# Editing a minibinder against a crystallin

Picture a leucine, a greasy side chain, sitting in a loop on a protein's surface. It belongs to our target, a beta/gamma crystallin 'Greek key' domain-containing protein from Monotremata.

Here is the target: MGKITFYEDRAFRGRCHQRSSDHSNLQAYFSHCNSIRVESGSWMVYERPNYLGGQYYLRPGDYPDYQHWMGLSDAVRSCCLIPSSSTHRIRLYEREDQKGQMVELSDDCPSLYDCFQLSEIPSISVLEGCWILYEMANFWGRQFLLRPGQYGHFLDWGAAHARAGSLRRVLDLH

And here is our starting design, a helical minibinder of 70 residues: NNLSKKSRKMIKTIKKRAKKLIKQAKKAGDEVLAKEAEFLLEIVEGLKFDAAVEVAFEDLEELEEALRRQ

The two are predicted to dock like this:
Amino acid sequence: MGKITFYEDRAFRGRCHQRSSDHSNLQAYFSHCNSIRVESGSWMVYERPNYLGGQYYLRPGDYPDYQHWMGLSDAVRSCCLIPSSSTHRIRLYEREDQKGQMVELSDDCPSLYDCFQLSEIPSISVLEGCWILYEMANFWGRQFLLRPGQYGHFLDWGAAHARAGSLRRVLDLH
Amino acid sequence: NNLSKKSRKMIKTIKKRAKKLIKQAKKAGDEVLAKEAEFLLEIVEGLKFDAAVEVAFEDLEELEEALRRQ
């Protein structure tokens, strides 16, 4: 179980609402979220209900405004607790449907281009653990949560394109 | 590539609105929004599937809504 608190106003002010697990529609509790406190667990927050729209990875810590979680606005409408794992393995494929040459990672990669000369990833297999895929290098741009499973096309992880710049593990930090 | 006429027109719309959004975001001092809109503009010409064009249009709308909520 995790612990995340959503505040309507910046700097942890105003009305707040706390969650210990996933919620598909936060609109019943607040219309805007301007600060977040994560006490435990790793979380993904979403701009729209049902885990849609912009996604933002939050580790334990204080986020006194939406810029601190790299958000675009005060819209937060769903959230999920990301499962922890002691092991992480991911495969990145040259072509759709896990075809062609592949590279396997078990550690963070701040630059897929520098490490593997990759600027696009048409398909992905997540073997162990959860990962955050970023559009740009150095963990910048749109973020996409990747759970164990097969992603045969970039549409399967919610992206409009196969461009990818960096990738990090979701670690369970105590 | 297998783009429909509708998708080709939608790409033109995305380009036009993304350029406007970049300008507005920079004027507002929102560097994150500006970078997201710039990246969307960069990738839109390379979209090859109707479904990808629709996702890109949803991304554009999301960025535009983010600006309006400021």
């Amino acid at each position: 179980m995790g612990k995340i608190t959503f505040y309507e106003d910046r700097a942890f002010r105003g009305r707040c609402h706390q969650r210990s697990s996933d919620h598909s529609n936060l609109q019943a509790y607040f219309s805007h979220c301007n600060s977040i406190r994560v006490e435990s667990g790793s979380w993904m927050v979403y701009e729209r209900p049902n885990y849609l729209g912009g996604q933002y990875y939050l580790r334990p810590g204080d986020y006194p405004d939406y810029q601190h979680w790299m958000g675009l606005s005060d819209a937060v409408r769903s959230c999920c607790l990301i499962p922890s794992s002691s092991t992480h393995r991911i495969r990145l494929y040259e072509r759709e449907d896990q075809k062609g040459q592949m590279v396997e990672l078990s550690d963070d990669c701040p630059s897929l281009y520098d490490c593997f000369q990759l600027s696009e990833i048409p398909s992905i297999s997540v073997l162990e653990g959860c990962w955050i895929l970023y559009e740009m290098a150095n963990f910048w741009g749109r973020q996409f949560l990747l759970r164990p499973g097969q992603y045969g096309h970039f549409l399967d992880w919610g992206a409009a394109h196969a461009r990818a710049g960096s990738l990090r593990r979701v670690l369970d930090l105590h | 590539n297998n783009l429909s006429k509708k998708s080709r027109k939608m790409i033109k719309t995305i380009k036009k609105r993304a350029k406007k959004l970049i300008k507005q975001a920079k004027k507002a001092g929102d560097e994150v929004l500006a970078k997201e809109a710039e990246f969307l503009l960069e990738i839109v010409e390379g979209l090859k599937f109707d479904a990808a064009v629709e996702v890109a249009f949803e991304d554009l709308e999301e960025l535009e809504e983010a600006l309006r909520r400021q």

Every structure and outcome here comes from a prediction model, so treat them as plausible guesses rather than measurements. Each round edits the parent sequence, the best design so far, and is compared with it. At the outset, the binder has no reliable placement on the target.

## Round 1: E36Q+A52E

We begin with E36Q in helix 2 and A52E in helix 3, and the pair ranks worse. One edit removes a negative charge and the other adds one. Neither design is placed reliably, so contacts cannot explain the drop.

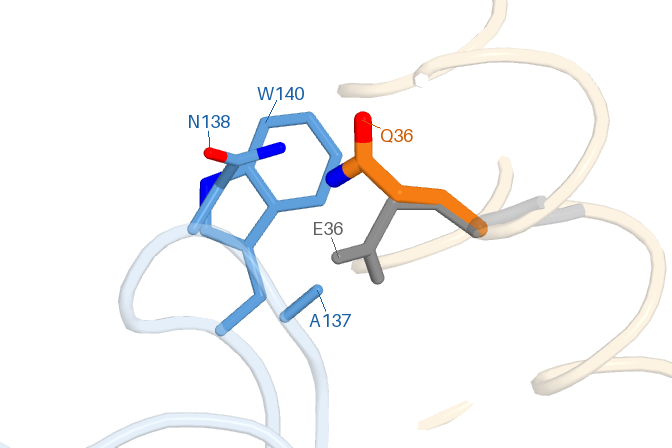
E36Q near target A137, N138 and W140, with the old binder laid onto the new pose, the old side chain gray, the new one orange and target residues blue. The close-ups each come from a single predicted structure, whose polar contacts are dashed; a bond that most other predictions lack is treated as absent in the text.

## Round 2: D30N

The predicted effect of D30N, in a binder loop, is about neutral. The amide that replaces the acid grazes target L72, our opening leucine, but the parent sequence stays as it is.

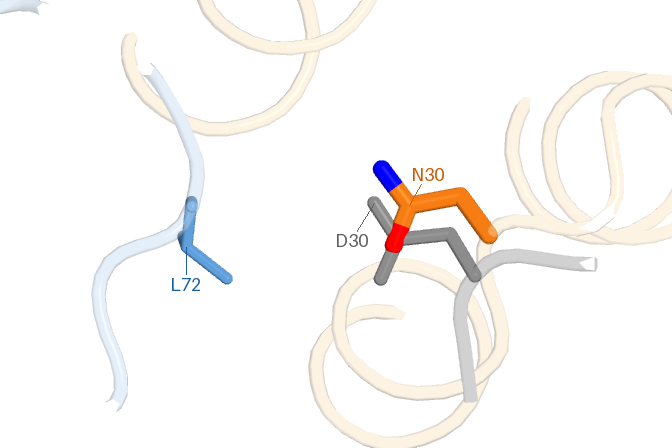
D30N beside target L72.

## Round 3: K35Y

With K35Y in helix 2, the design ranks worse. A flexible, positive side chain becomes an aromatic ring, and with no trustworthy pose before or after, the reason stays open.

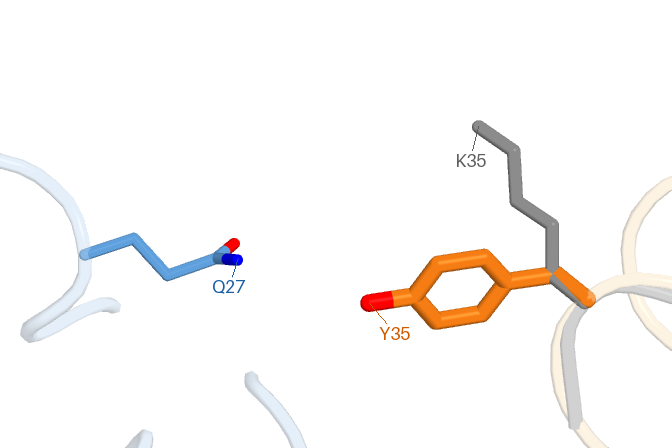
K35Y near target Q27, with the old binder laid onto the new pose.

## Round 4: E62D

E62D shortens an acid in helix 3 by one methylene, and the predicted effect is large and positive. The binder now has a credible pose, with its D62 close to target E47. Like charges repel, so that contact does not explain the gain; perhaps the shorter acid is easier to accommodate. We carry E62D forward.

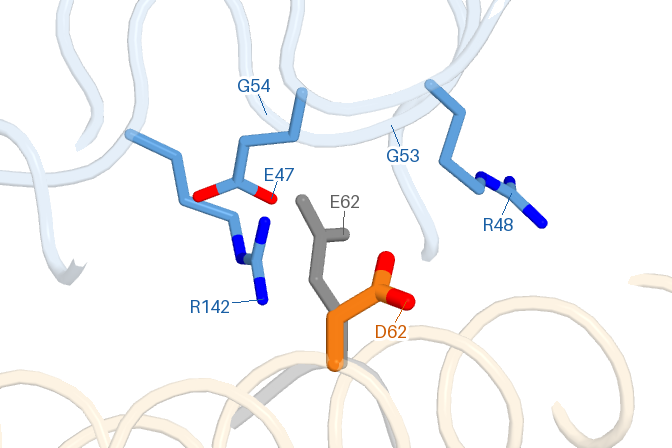
E62D among target E47, R48, G53, G54 and R142.

## Round 5: D30N+E36Q

Next come D30N and E36Q together, and they rank better. Binder D30 has no lasting contact, whereas N30 brushes target L72. Binder E36 lies against target G141 and hydrogen bonds to the R142 backbone, but also sits near the target's negative E135. Neutral Q36 rests against target L72 instead. Meanwhile, binder Q70 gains hydrogen bonds to target Y66 and the L72 backbone.

Relief of charge repulsion may help, though neither edit is tested alone on this parent sequence. Both are kept.

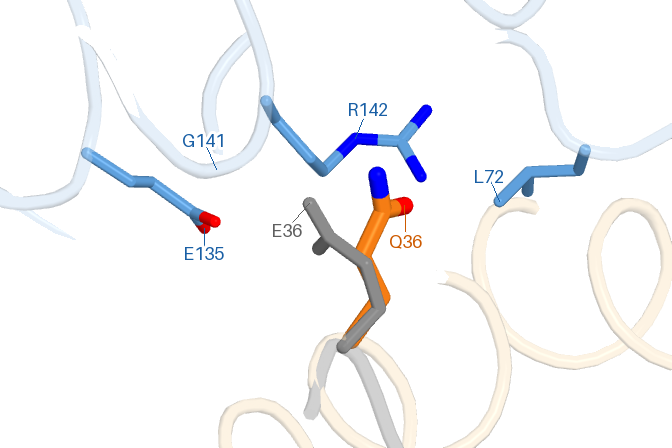
E36Q with target L72, E135, G141 and R142.

## Round 6: F39S

F39S, in helix 2, ranks far worse. The phenylalanine ring nestles against target E135, M136, H161 and R163, while serine offers hydrogen bonds to E135 and R163. Elsewhere, binder E58 gains a salt bridge to target R48, but binder K35 leaves target W140 and binder Q70 loses its hydrogen bonds. New polar contacts apparently cannot replace the ring's broad surface.

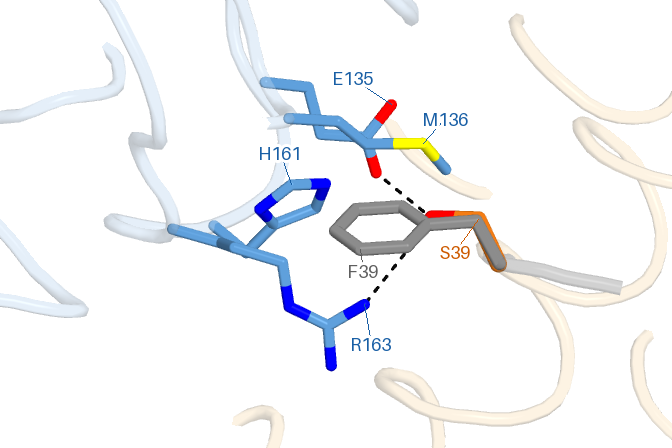
F39S facing target E135, M136, H161 and R163.

## Round 7: V32G+F49N

For V32G in helix 2 plus F49N in the following loop, the predicted effect is positive. Binder V32 leans on target L72 and W140, which glycine hardly reaches. Binder F49 lies against target H153 and F154, while asparagine only skims H153 and L155.

Both positions lose packing, so the contacts do not account for the gain, and we cannot divide the credit. Both edits join the parent sequence.

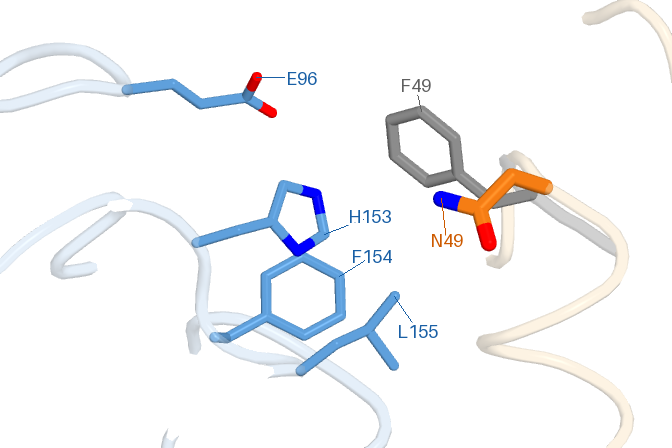
F49N near target E96, H153, F154 and L155.

## Round 8: I14T+D59W

Combining I14T in helix 1 with D59W in helix 3 has a large negative predicted effect. Binder I14 has no persistent target contact, while binder D59 forms a salt bridge with target R142. The variant cannot be placed reliably. Losing that bridge is one possible cause, though a polar threonine could also disturb the binder's own fold.

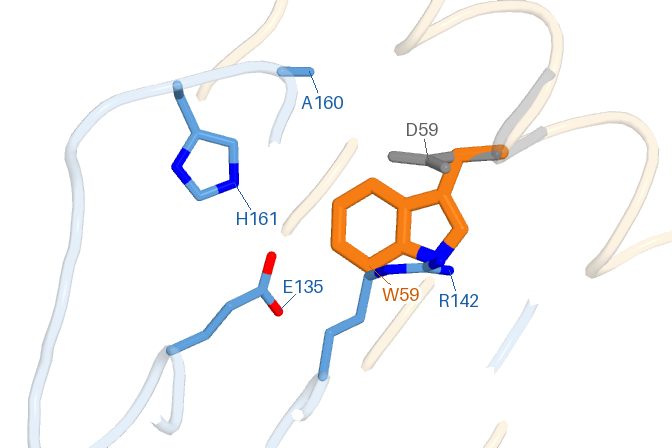
D59W near target E135, R142, A160 and H161, with the variant laid onto the parent sequence's pose.

## Round 9: A51L

A51L, in helix 3, ranks about the same. Alanine just reaches target L155, and leucine settles against it. Added hydrophobic contact brings no clear benefit here, so the parent sequence keeps its alanine.

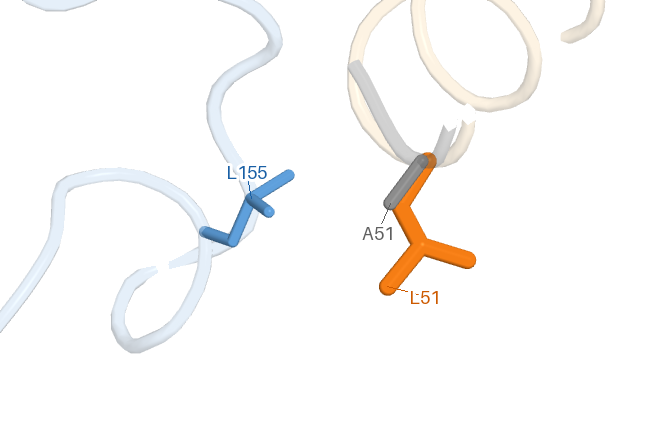
A51L beside target L155.

## Round 10: A66S+R69Y

Near the end of helix 3, A66S+R69Y ranks far worse. Binder position 66 touches target L72 either way. Binder R69 hydrogen bonds to the backbone of target S31, lies along S73 and A75, and forms a salt bridge with D74, despite the target's positive R77 nearby. Tyrosine makes only glancing contact with target S73, D74 and R77.

The lost arginine network is the likelier explanation, but the paired edits leave that unproven.

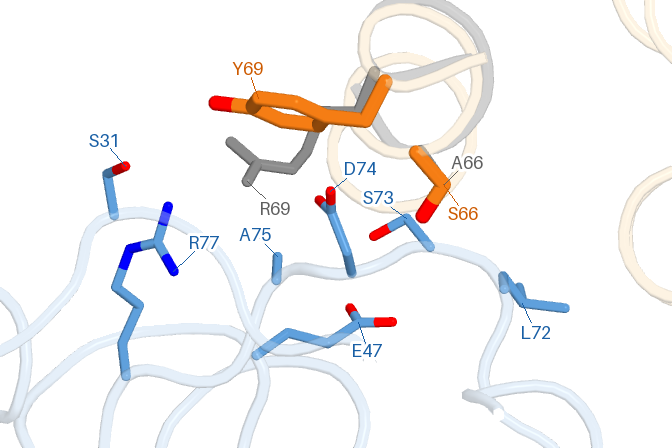
A66S+R69Y with target S31, L72, S73, D74, A75 and R77.

## Round 11: A66L

Now take A66L alone: the predicted effect is strongly negative. Binder A66 sits against target L72, and leucine extends that contact to E47 and S73. However, binder R69 loses its contact with target S73, and binder Q70 its hydrogen bond to the target's L72 backbone. The extra bulk seems to displace the end of the helix.

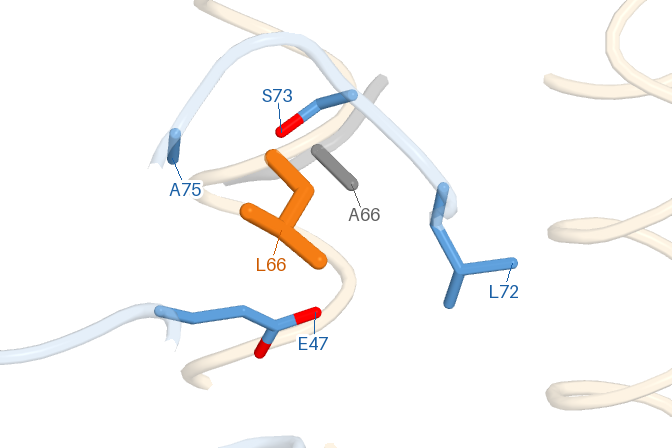
A66L among target E47, L72, S73 and A75.

## Round 12: L33A+D62L

With L33A in helix 2 and D62L in helix 3, the design ranks far worse. Trimming binder L33 removes most of its contact with target L72. In the parent sequence, D62 both touches target R48 and forms a salt bridge with it; leucine touches target R48 and G53 but has no charge to offer. Binder E65 picks up a bridge to R48, evidently too little compensation. Either edit could be responsible.

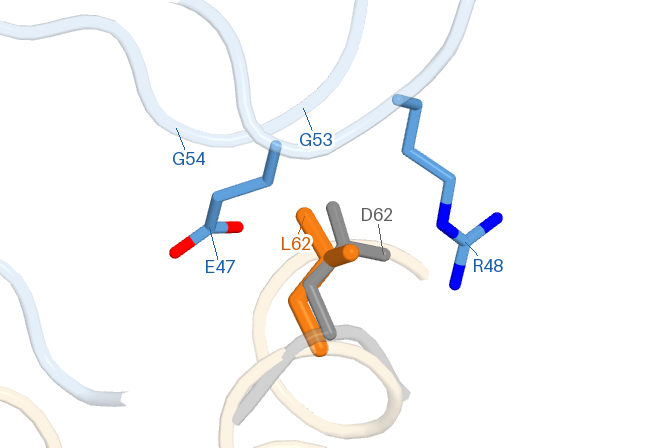
D62L with target E47, R48, G53 and G54.

## Round 13: F39E+A66E

F39E+A66E introduces two acids, with a large negative predicted effect. Binder F39's ring and A66's methyl group both give way to charged side chains, and no dependable pose remains. Plausibly, binder E39 is repelled by target E135, while binder E66 is too large and polar beside target L72. We cannot separate these effects.

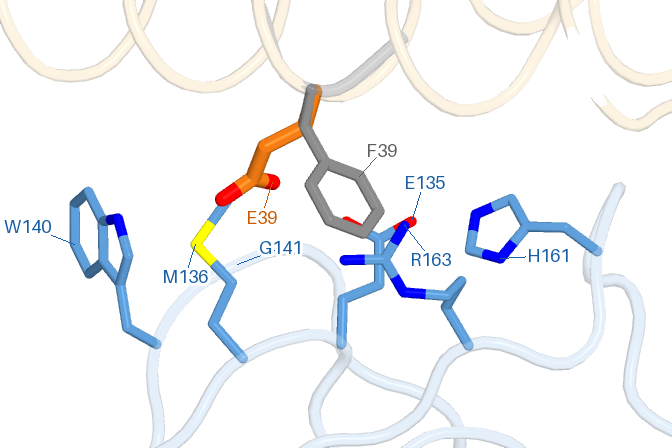
F39E near target E135, M136, H161 and R163, with the variant laid onto the parent sequence's pose.

## Round 14: D62I

On its own, D62I ranks far worse. Like leucine, isoleucine meets target R48 and G53 without the salt bridge, and this time binder L33 is unchanged. The position appears to need aspartate's charge, even with target E47 close by. Since glutamate does much less well in round 4, length probably matters too.

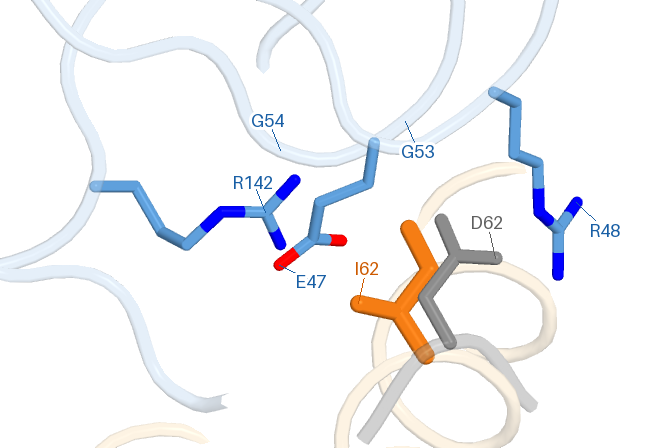
D62I with target E47, R48, G53, G54 and R142.

## Round 15: A52M

The predicted effect of A52M, early in helix 3, is strongly negative. Alanine fits against target F154, whereas the methionine variant has no convincing placement. That suggests a close approach with little room for a long side chain.

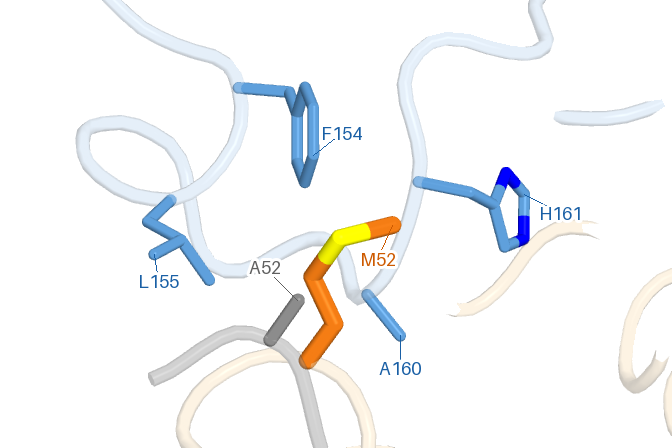
A52M near target F154, L155, A160 and H161, with the variant laid onto the parent sequence's pose.

## Round 16: Q36W+F39H

Back in helix 2, Q36W+F39H ranks far worse. Tryptophan keeps glutamine's contact with target L72 and adds G141 and R142. Histidine stays against target E135 and M136 and hydrogen bonds to E135, but lacks phenylalanine's contacts with H161 and R163.

Binder E42 and L63 gain packing against target R163 and L72 respectively, while binder Q70 loses its hydrogen bonds. Those bonds also vanish with F39S, which points toward position 39, although the tryptophan may contribute.

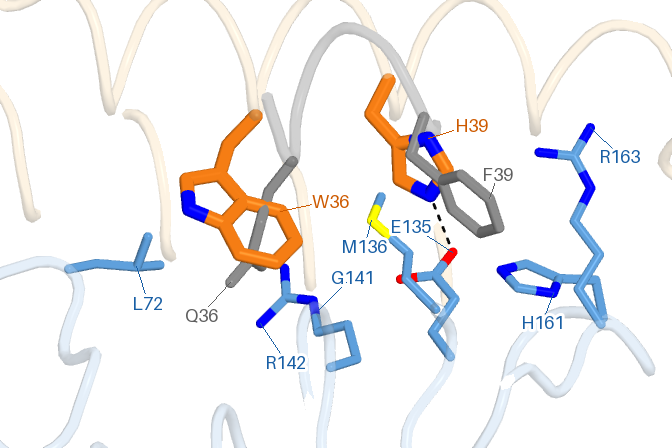
Q36W+F39H with target L72, E135, M136, G141, R142, H161 and R163.

## Round 17: D59W

D59W by itself has a large negative predicted effect. The salt bridge to target R142 is gone, and so is any reliable pose. This edit is therefore enough to produce a drop like that of round 8 without I14T, whether through lost charge, added bulk or both.

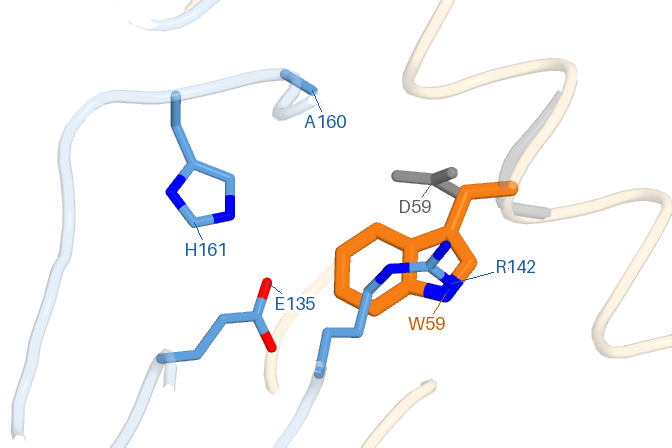
D59W beside target E135, R142, A160 and H161, with the variant overlaid on the parent sequence's pose.

## D30N+V32G+E36Q+F49N+E62D

The best design in the series is the one from round 7, which ranks far better than the start and has a confidently predicted interface.

Its sequence is: NNLSKKSRKMIKTIKKRAKKLIKQAKKAGNEGLAKQAEFLLEIVEGLKNDAAVEVAFEDLEDLEEALRRQ

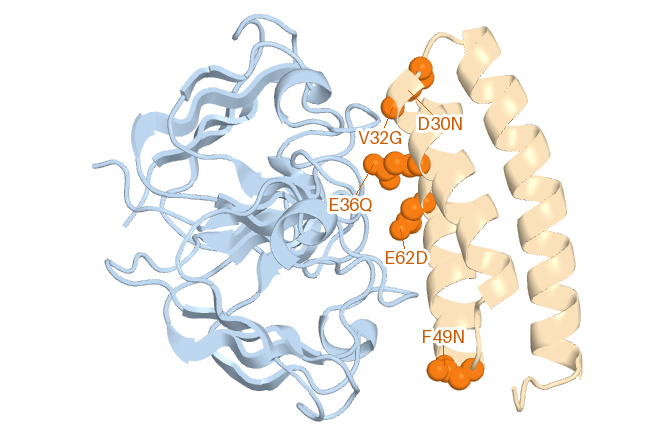
The whole final complex, with the target pale blue, the binder pale orange and side chains that differ from the start as orange spheres.

So what does this target want? The predictions favor an interface built on binder helices 2 and 3. Around target L72, they place binder L33, Q36 and a small A66 against the side chain, with N30 and Q70 hydrogen bonding to its backbone. At binder position 39 they favor phenylalanine, spanning target E135, M136, H161 and R163, and at position 52 a small alanine against target F154.

They also favor complementary charges: binder D59 with target R142, the short binder D62 with target R48 and, on less direct evidence, binder R69 with target D74. Binder E42 pairs with target R163 too, though no edit tests it.

The changes to avoid, by these predictions, are added bulk at binder positions 52 and 66, polar replacements at 39, and hydrophobic replacements for the acids at 59 and 62. Large hydrophobic side chains appear unnecessary at 32, 49 and 51, so more contact alone is no promise of stronger predicted binding.